A minibinder for L-threonylcarbamoyladenylate synthase

A phenylalanine on a strand, near several isoleucines and a loop proline, was the most distinctive residue of the site examined here. The target was L-threonylcarbamoyladenylate synthase from Mycoplasmatota, possibly a single domain of it, and the binder was a helical miniprotein of 65 residues.

Target sequence: MEIYEIFHIEKIAFLLKKNYACILETDTQLGLISHDANLLYELKKRPQIKKIVTFVSDKNAVKTDHQLFLELTKKFWPGALTLILDGISYRMPDHKQLLKILHKTGPIFSTSANLHGEKPFNKVIDYQTVSHFQNYRNRLFLVNGCAKTRLPSTVFNVNNGIISRKGLLYHELIAFLNLMKIKYVYQEK

Starting binder sequence: MNEDKISGKDFKKIVKFIRKQKKIYKKSPNANFYFSLFVLRYGDKLTPKQIKVYKKYFIKFYKEQ

Predicted structure:
């Protein structure tokens, strides 16, 4: 698989605009991103449709009148809080170079870099050893880097108050929700 | 044969859904992104062959806009 550096913004954005997928560092764990969700499902072998997140480049990237969503993006974005609004998961990653890429590509789908049921690698380069990904080398490239955190983002649904994942910003989120007198429940997955 | 074509009714649903989605996002991504959103919402009712056929018709329509 071809490998680039995170500062090759124009090349990375160009390939993503041609519907390539890539594995790269984010502000949390390694991501697998593409405009083509079907390609992401093929790469993961067993797609989990509900675990796809839309990465955005701006706090106001999603036009909505949903006040809780707007307050949470104002408070926590960019950052490790994933918000579900009307069945779609959104996050603005806190990663300067990734945001520059996203500014050029527009919103893009993201999922975890590991194959379904396998533990993730910490370094992007180690995904060169995955034979399944090598079969996609004409549609998948690598951006050298490493995972920045051990924990993933927290996931919160603004429509129904369900926290589906406790990750980074979890305690900050519940402190904010308690202050705003917003009801929530944790449903472990 | 019907699996190799899209009905006018089904195509109108795709176009209506995507026009609504384009109003939500401040920055307009490419056609594959919008079609993928449609598949995420409605794809559990479609076969892989139908998804491939629907994508072909949608991408052609999107380019002609």
């Amino acid at each position: 698989m071809e490998i680039y550096e995170i500062f090759h913004i124009e090349k990375i954005a160009f390939l993503l605009k041609k519907n390539y997928a890539c594995i790269l560092e984010t502000d949390t764990q390694l991501g697998l991103i593409s405009h083509d969700a079907n390609l992401l499902y093929e790469l993961k072998k067993r797609p989990q449709i509900k675990k796809i997140v839309t990465f955005v480049s701006d706090k106001n990237a999603v036009k909505t009148d949903h006040q809780l969503f707007l307050e949470l993006t104002k408070k926590f974005w960019p950052g490790a809080l994933t918000l579900i609004l009307d069945g779609i998961s959104y996050r603005m990653p806190d990663h300067k170079q990734l945001l520059k890429i996203l500014h050029k590509t527009g919103p893009i789908f993201s999922t975890s870099a590991n194959l379904h049921g396998e533990k993730p690698f910490n370094k992007v380069i180690d995904y060169q050893t995955v034979s399944h990904f090598q079969n996609y080398r004409n549609r998948l490239f690598l951006v050298n880097g490493c995972a920045k955190t051990r924990l993933p983002s927290t996931v919160f649904n603004v429509n129904n108050g369900i926290i589906s994942r406790k990750g980074l910003l979890y305690h900050e989120l519940i402190a904010f929700l308690n202050l705003m007198k917003i009801k929530y429940v944790y449903q472990e997955k | 044969m019907n699996e190799d074509k899209i009905s006018g009714k089904d195509f109108k649903k795709i176009v209506k859904f995507i026009r609504k989605q384009k109003k939500i996002y401040k920055k307009s991504p490419n056609a594959n992104f919008y079609f993928s959103l449609f598949v995420l919402r409605y794809g559990d009712k479609l076969t892989p062959k139908q998804i491939k056929v629907y994508k072909k018709y949608f991408i052609k329509f999107y380019k002609e806009q």

All structures and binding effects below were computed, and only experiments could confirm them. Each candidate was made from, and compared with, the best design so far, called the parent sequence. The first parent was the starting binder, which could not be placed reliably on the target.

The first candidate, L40I in the binder's second helix, was predicted to be tolerated, with binding about unchanged. The isoleucine could be located against target I49 and F109, but this hydrophobic contact brought no clear advantage, and the mutation was not kept.

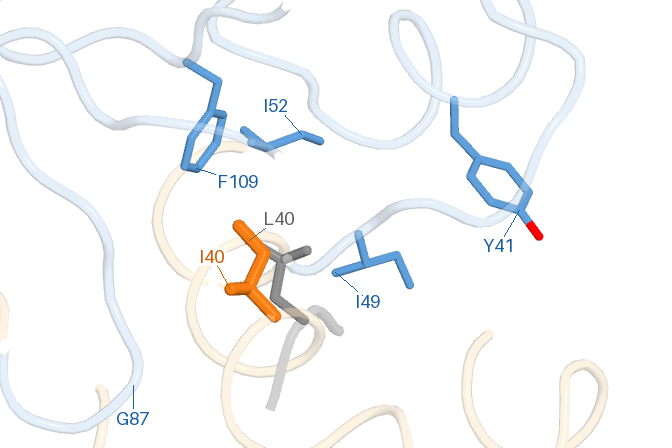
Binder mutation L40I, with the old side chain in gray, the new one in orange and target residues including I49, I52 and F109 in blue. Only one of the repeated predictions is pictured each time, with dashes for its possible hydrogen bonds; the discussion ignores those that don't recur across predictions.

With Q21M/S36Y, computed binding went down. Polar side chains in the binder's first and second helices had given way to more hydrophobic ones. Neither parent nor candidate had a dependable position on the target, so contacts could not explain the decline.

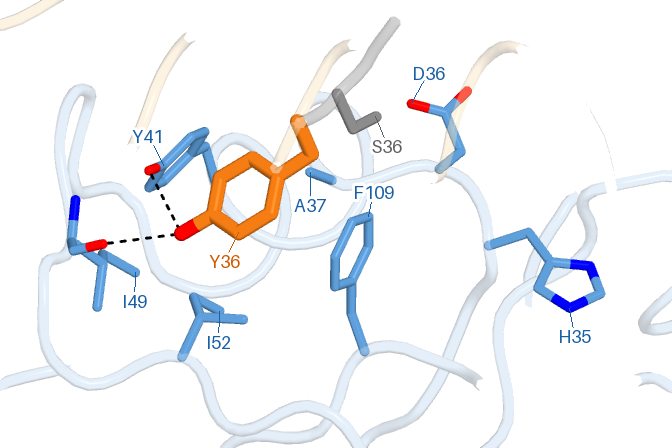
Binder mutation S36Y, shown with target H35, A37, I52 and F109.

P29L/L40G underperformed in silico. It took a proline out of a binder loop and put a glycine into the second helix. Either could have loosened the backbone, although there was no trustworthy complex against which to check that idea.

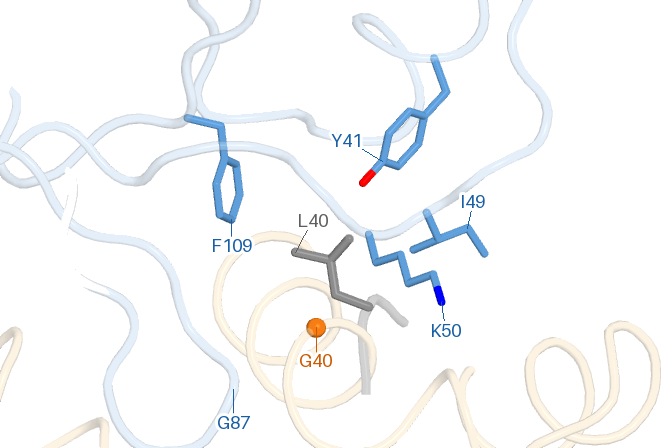
Binder mutation L40G, shown with target I49, G87 and F109.

For N30Y/L40E, predicted affinity fell. The binder gained an aromatic ring in the loop and a negative charge on the second helix, and still found no definite placement. The loss could not be assigned to either mutation.

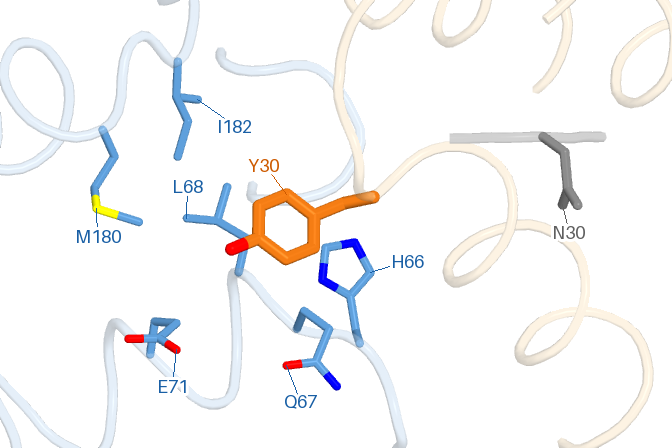
Binder mutation N30Y, with the old binder laid onto the new pose and target H66, Q67, L68 and E71 drawn.

Y25D/K26D was predicted to be damaging. Adjacent aspartates replaced a ring and a positive charge in the loop after the binder's first helix. The binding mode remained unresolved, leaving the cause open.

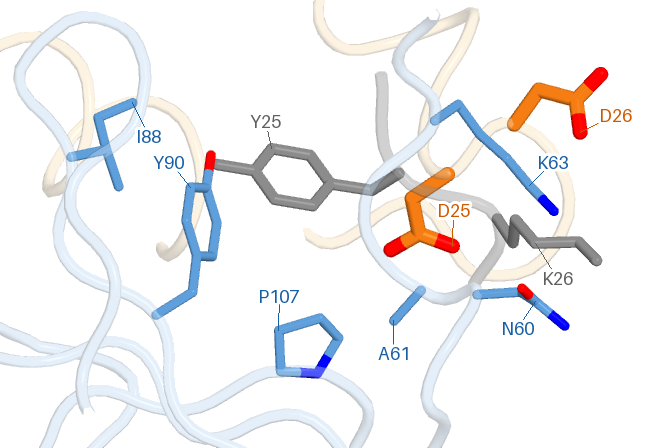
Binder mutations Y25D/K26D, shown with target A61, K63, Y90 and P107.

L40M left computed binding essentially level. The flexible methionine lay against target I52 and F109, but, as with isoleucine, exchanging one hydrophobic side chain for another made little difference. The starting binder remained the parent sequence.

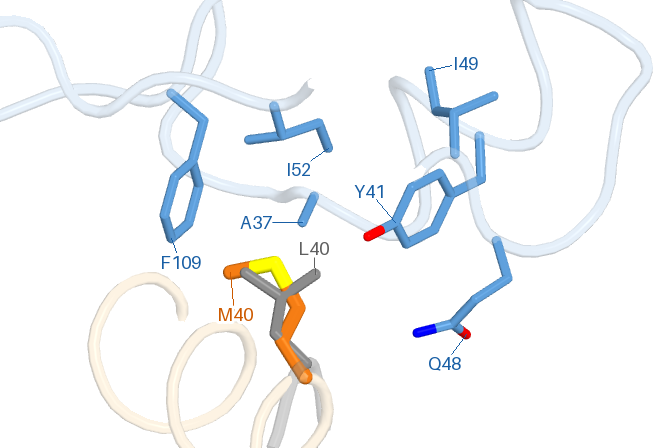
Binder mutation L40M, shown with target I49, I52 and F109.

With L40Q, predicted affinity rose, and the candidate became the parent sequence. The glutamine only grazed target I52, G87, I88 and F109, so its own contacts hardly explained the gain. The binder now had a defined position, however, with its F33, S36 and L37 gathered on target F109. Position 40 may have lain at a partly exposed rim, where a neutral amide suited better than the hydrophobic side chains tried.

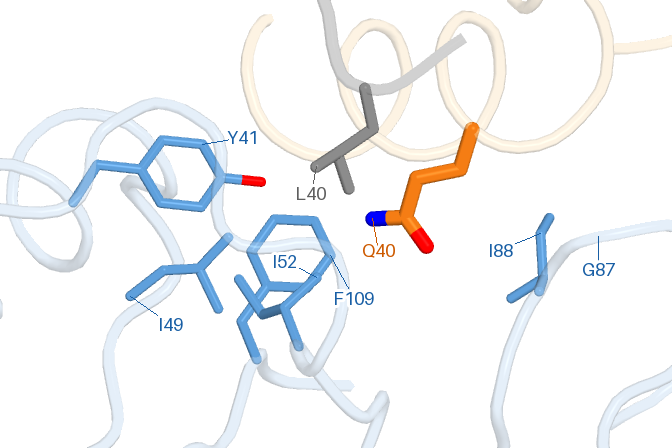
Binder mutation L40Q, shown with target I52, G87, I88 and F109.

F33T/Y34V/S36F sent computed binding sharply down. In the parent's second helix, F33 had rested on target H35, P107, I108 and F109, while binder Y34 brushed target P107 and binder S36 met target F109. The candidate had no reliable placement. Losing the broad F33 ring and crowding position 36 were both plausible causes, but they were not separated.

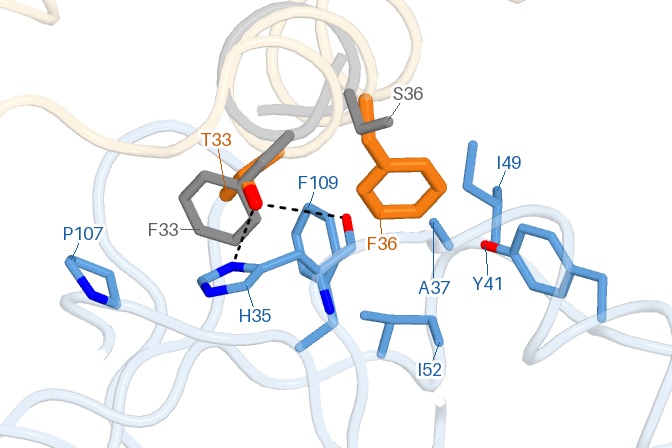
Binder mutations F33T/S36F, shown with target H35, A37, P107 and F109.

The candidate I24T/L37H/R41K underperformed in silico. Binder I24, on the first helix, had touched target A61 and K63. On the second helix, L37 had covered target I88 and F109, and R41 had leaned on target D86 and I88. The arrangement became uncertain, perhaps because threonine and histidine brought polar atoms into places that aliphatic side chains had filled.

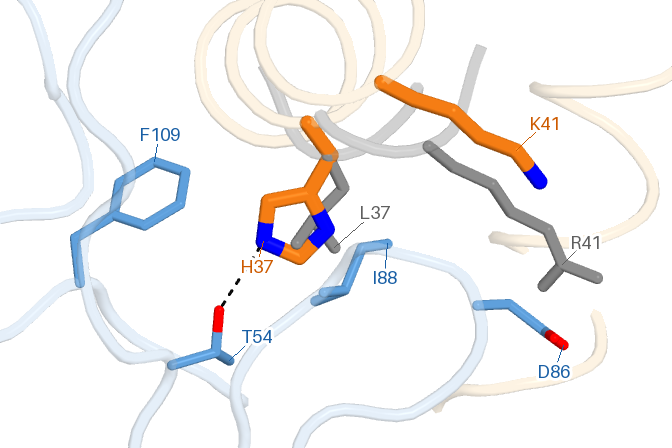
Binder mutations L37H/R41K, shown with target T54, D86, I88 and F109.

L37F/Q40R was predicted to be severely damaging. Binder L37 had fitted against target I88 and F109, with binder Q40 skimming the same residues, and enlarging both left no credible complex. A rigid ring may have overfilled the leucine's space, or the arginine's charge may have been unwelcome beside hydrophobic surface.

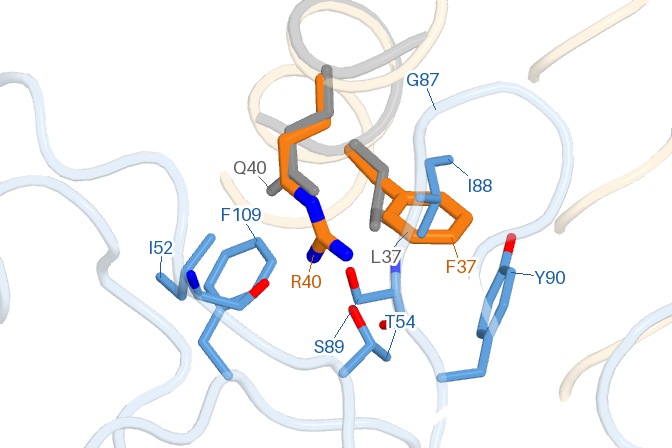
Binder mutations L37F/Q40R, with the variant laid onto the earlier design's pose and target I52, I88, Y90 and F109 drawn.

With I24V/F33S/R41H, predicted affinity fell. The earlier contacts of binder I24 with target A61 and K63, of binder F33 around target P107 and F109, and of binder R41 with target D86 and I88 could no longer be traced with confidence. Reducing phenylalanine to serine was the most drastic change chemically, though it was not tested alone.

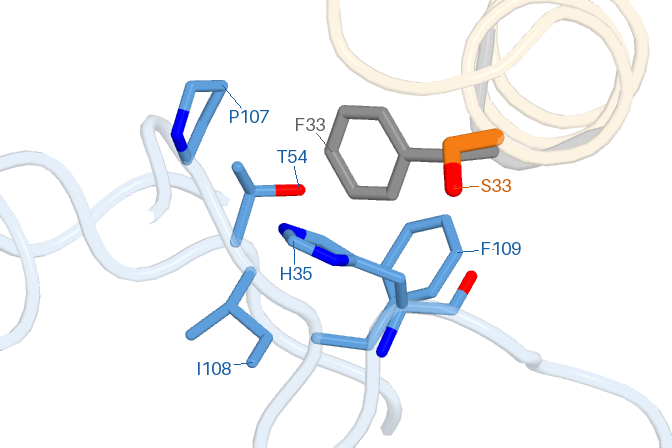
Binder mutation F33S, with the variant laid onto the earlier design's pose and target H35, P107, I108 and F109 drawn.

I24V/P29N outperformed the parent sequence in silico, and both mutations were carried forward. Binder V24 met target A61 and K63 just as isoleucine had, and loop position 29 made no lasting target contact before or after. The contacts therefore did not account for the gain. Valine was acceptable here, which hinted that the preceding loss had come from F33S or R41H.

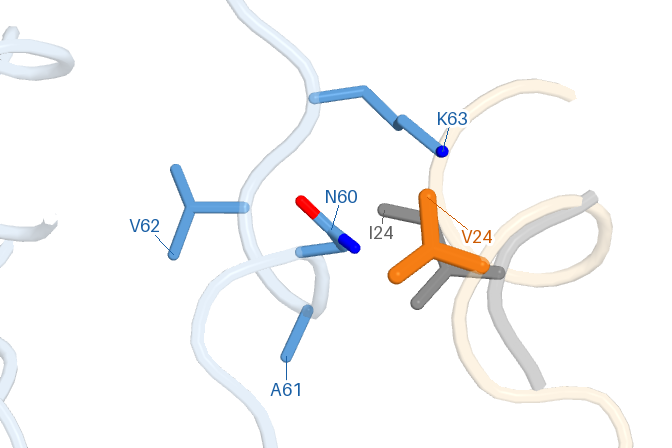
Binder mutation I24V, shown with target N60, A61, V62 and K63.

For K27D/N30V/F33A, computed binding went down steeply. Binder K27 had no steady partner, but binder N30 had hydrogen-bonded to target N19 and rested on target H35. A valine side chain could not make that bond, and alanine could not span the surface that binder F33 had covered. Either loss might explain why the binder no longer settled in a defined place.

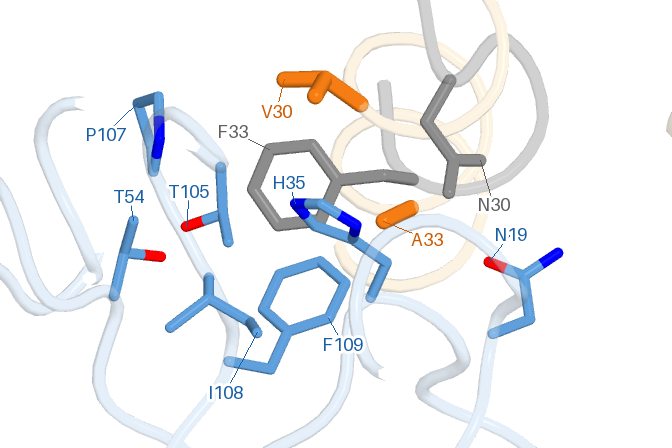
Binder mutations N30V/F33A, shown with target N19, H35, P107 and F109.

Y25F, which removed only a hydroxyl, was predicted to be damaging. The binder's tyrosine had hydrogen-bonded to the backbone of target A61 while lying on A61 and P107. Phenylalanine instead met target T54, Y90 and P107, and the binder shifted. Its F33 gained target T54, and its S36 gained packing and a hydrogen bond to the backbone at target A37, but its K20 lost target K63 and its V24 lost target A61 and K63. In this parent, the hydroxyl probably helped hold the first helix beside that target loop.

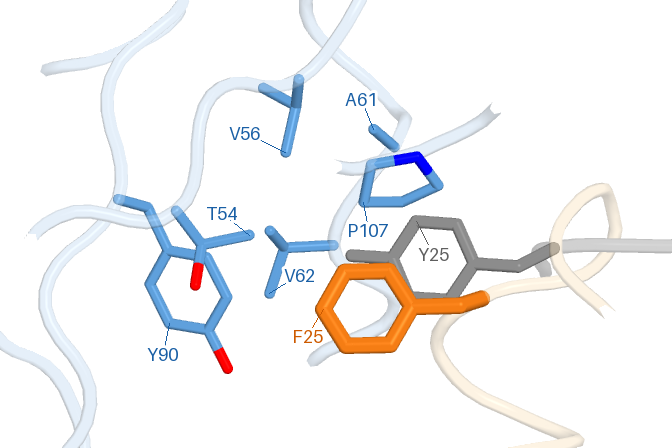
Binder mutation Y25F, shown with target T54, A61, Y90 and P107.

Y25M/L37I produced a large fall in predicted affinity. Methionine could not reproduce the tyrosine's hydrogen bond to target A61, and isoleucine moved the branch point of the side chain facing target I88 and F109. No dependable complex remained. Both replacements were hydrophobic, suggesting that hydrophobicity alone was insufficient at one or both positions.

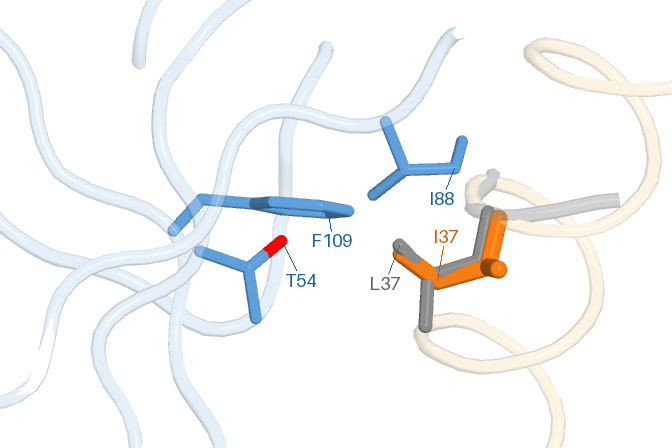
Binder mutation L37I, shown with target T54, I88 and F109.

With S36A/D44E, computed binding went up, and the pair entered the parent sequence. Binder A36 kept the serine's contact with target F109, loop position 44 still had no steady target partner, and binder R41 gained a hydrogen bond to target Y90. Alanine favors helices and offers an aromatic ring a small nonpolar surface, which made it a plausible contributor, although its effect was not isolated.

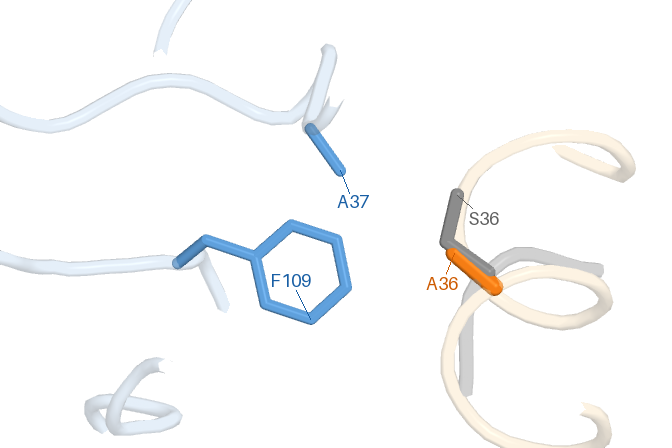
Binder mutation S36A, shown with target A37 and F109.

L37K/Q40L underperformed by a wide margin in silico. It put a charge where binder L37 had lain on target I88 and F109, and it reversed the earlier change to glutamine at the edge of that patch. The binding position became doubtful. The cost of burying lysine was a likely factor, and the reversion may have added to it.

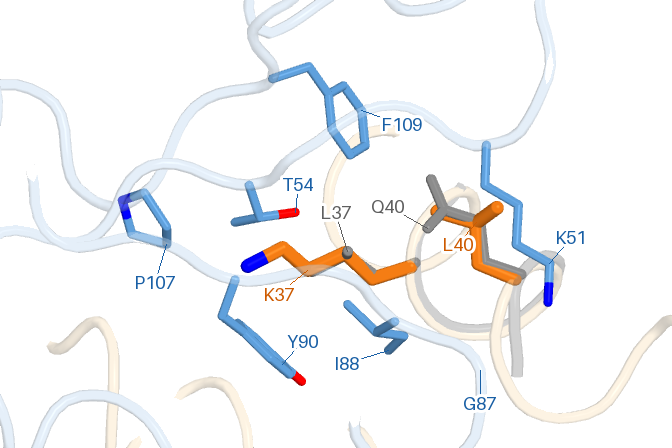
Binder mutations L37K/Q40L, with the variant laid onto the earlier design's pose and target G87, I88, Y90 and F109 drawn.

F11L/Y25L/Y54M was predicted to be advantageous, and all three mutations were kept. Binder positions 11 and 54, in the first and third helices, had no persistent target contact in either form. Binder Y25 had lain on target A61, G106 and P107, whereas leucine retained only P107. The binder shifted, bringing its F17 onto target I88 and its Q21 into a hydrogen bond with target Y90. Its V24 exchanged packing on target A61 and K63 for a backbone-to-backbone hydrogen bond with K63, and its N30 lost the bond to target N19. Tyrosine was thus dispensable in this arrangement, though no single mutation could be credited.

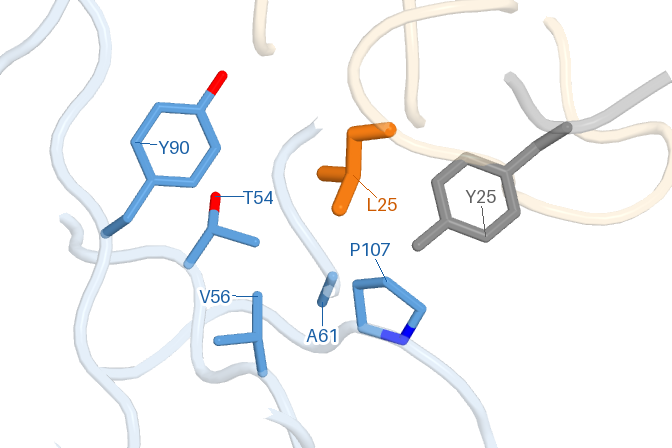
Binder mutation Y25L, with the old binder laid onto the new pose and target T54, V56, A61, Y90 and P107 drawn.

That candidate was the best overall. It carried F11L/I24V/Y25L/P29N/S36A/L40Q/D44E/Y54M, far outperformed the starting binder in silico and had a confidently predicted interface.

Final binder sequence: MNEDKISGKDLKKIVKFIRKQKKVLKKSNNANFYFALFVQRYGEKLTPKQIKVMKKYFIKFYKEQ

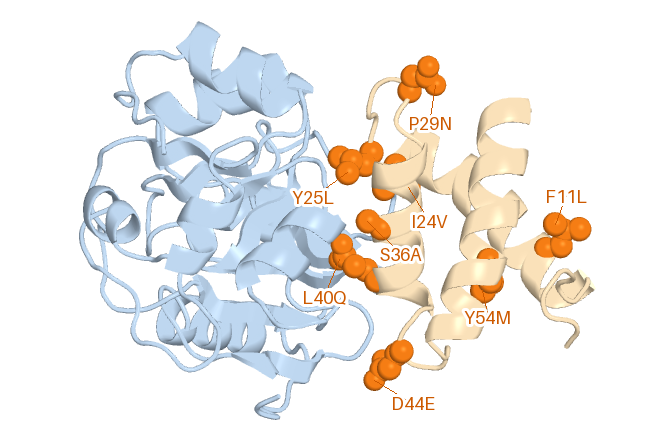
The whole final complex, with the target in pale blue, the binder in pale orange and side chains that differ from the start as orange spheres.

The predictions favored a hydrophobic helical face over target I88, P107, I108 and F109, built from an aromatic ring at binder position 33, a small side chain such as alanine at 36 and leucine at 37. Binder F17 and L25 extended this cover on target I88 and P107. At binder position 40, glutamine was preferred to leucine, isoleucine or methionine, even though it was not among the final contacts.

Around that center, the favored design made mostly polar contacts. Binder K20 formed a salt bridge with target D86, against which binder R41 also rested. Binder Q21 hydrogen-bonded to target Y90, and the backbone of binder V24 paired with that of target K63. Binder K27 lay along target H35, hydrogen-bonding to it and to the backbone of target T105 and P107. These roles came from the modelled structure and were not tested individually.

The predictions disfavored candidates that shrank binder F33, put a ring at 36, replaced L37, or placed glycine or a charge at 40, although each of these changes came with others. Removing only the hydroxyl of binder Y25 was also unfavorable, yet leucine served there in the shifted complex, so the preferred side chain at that position appeared to depend on how the first helix met the target.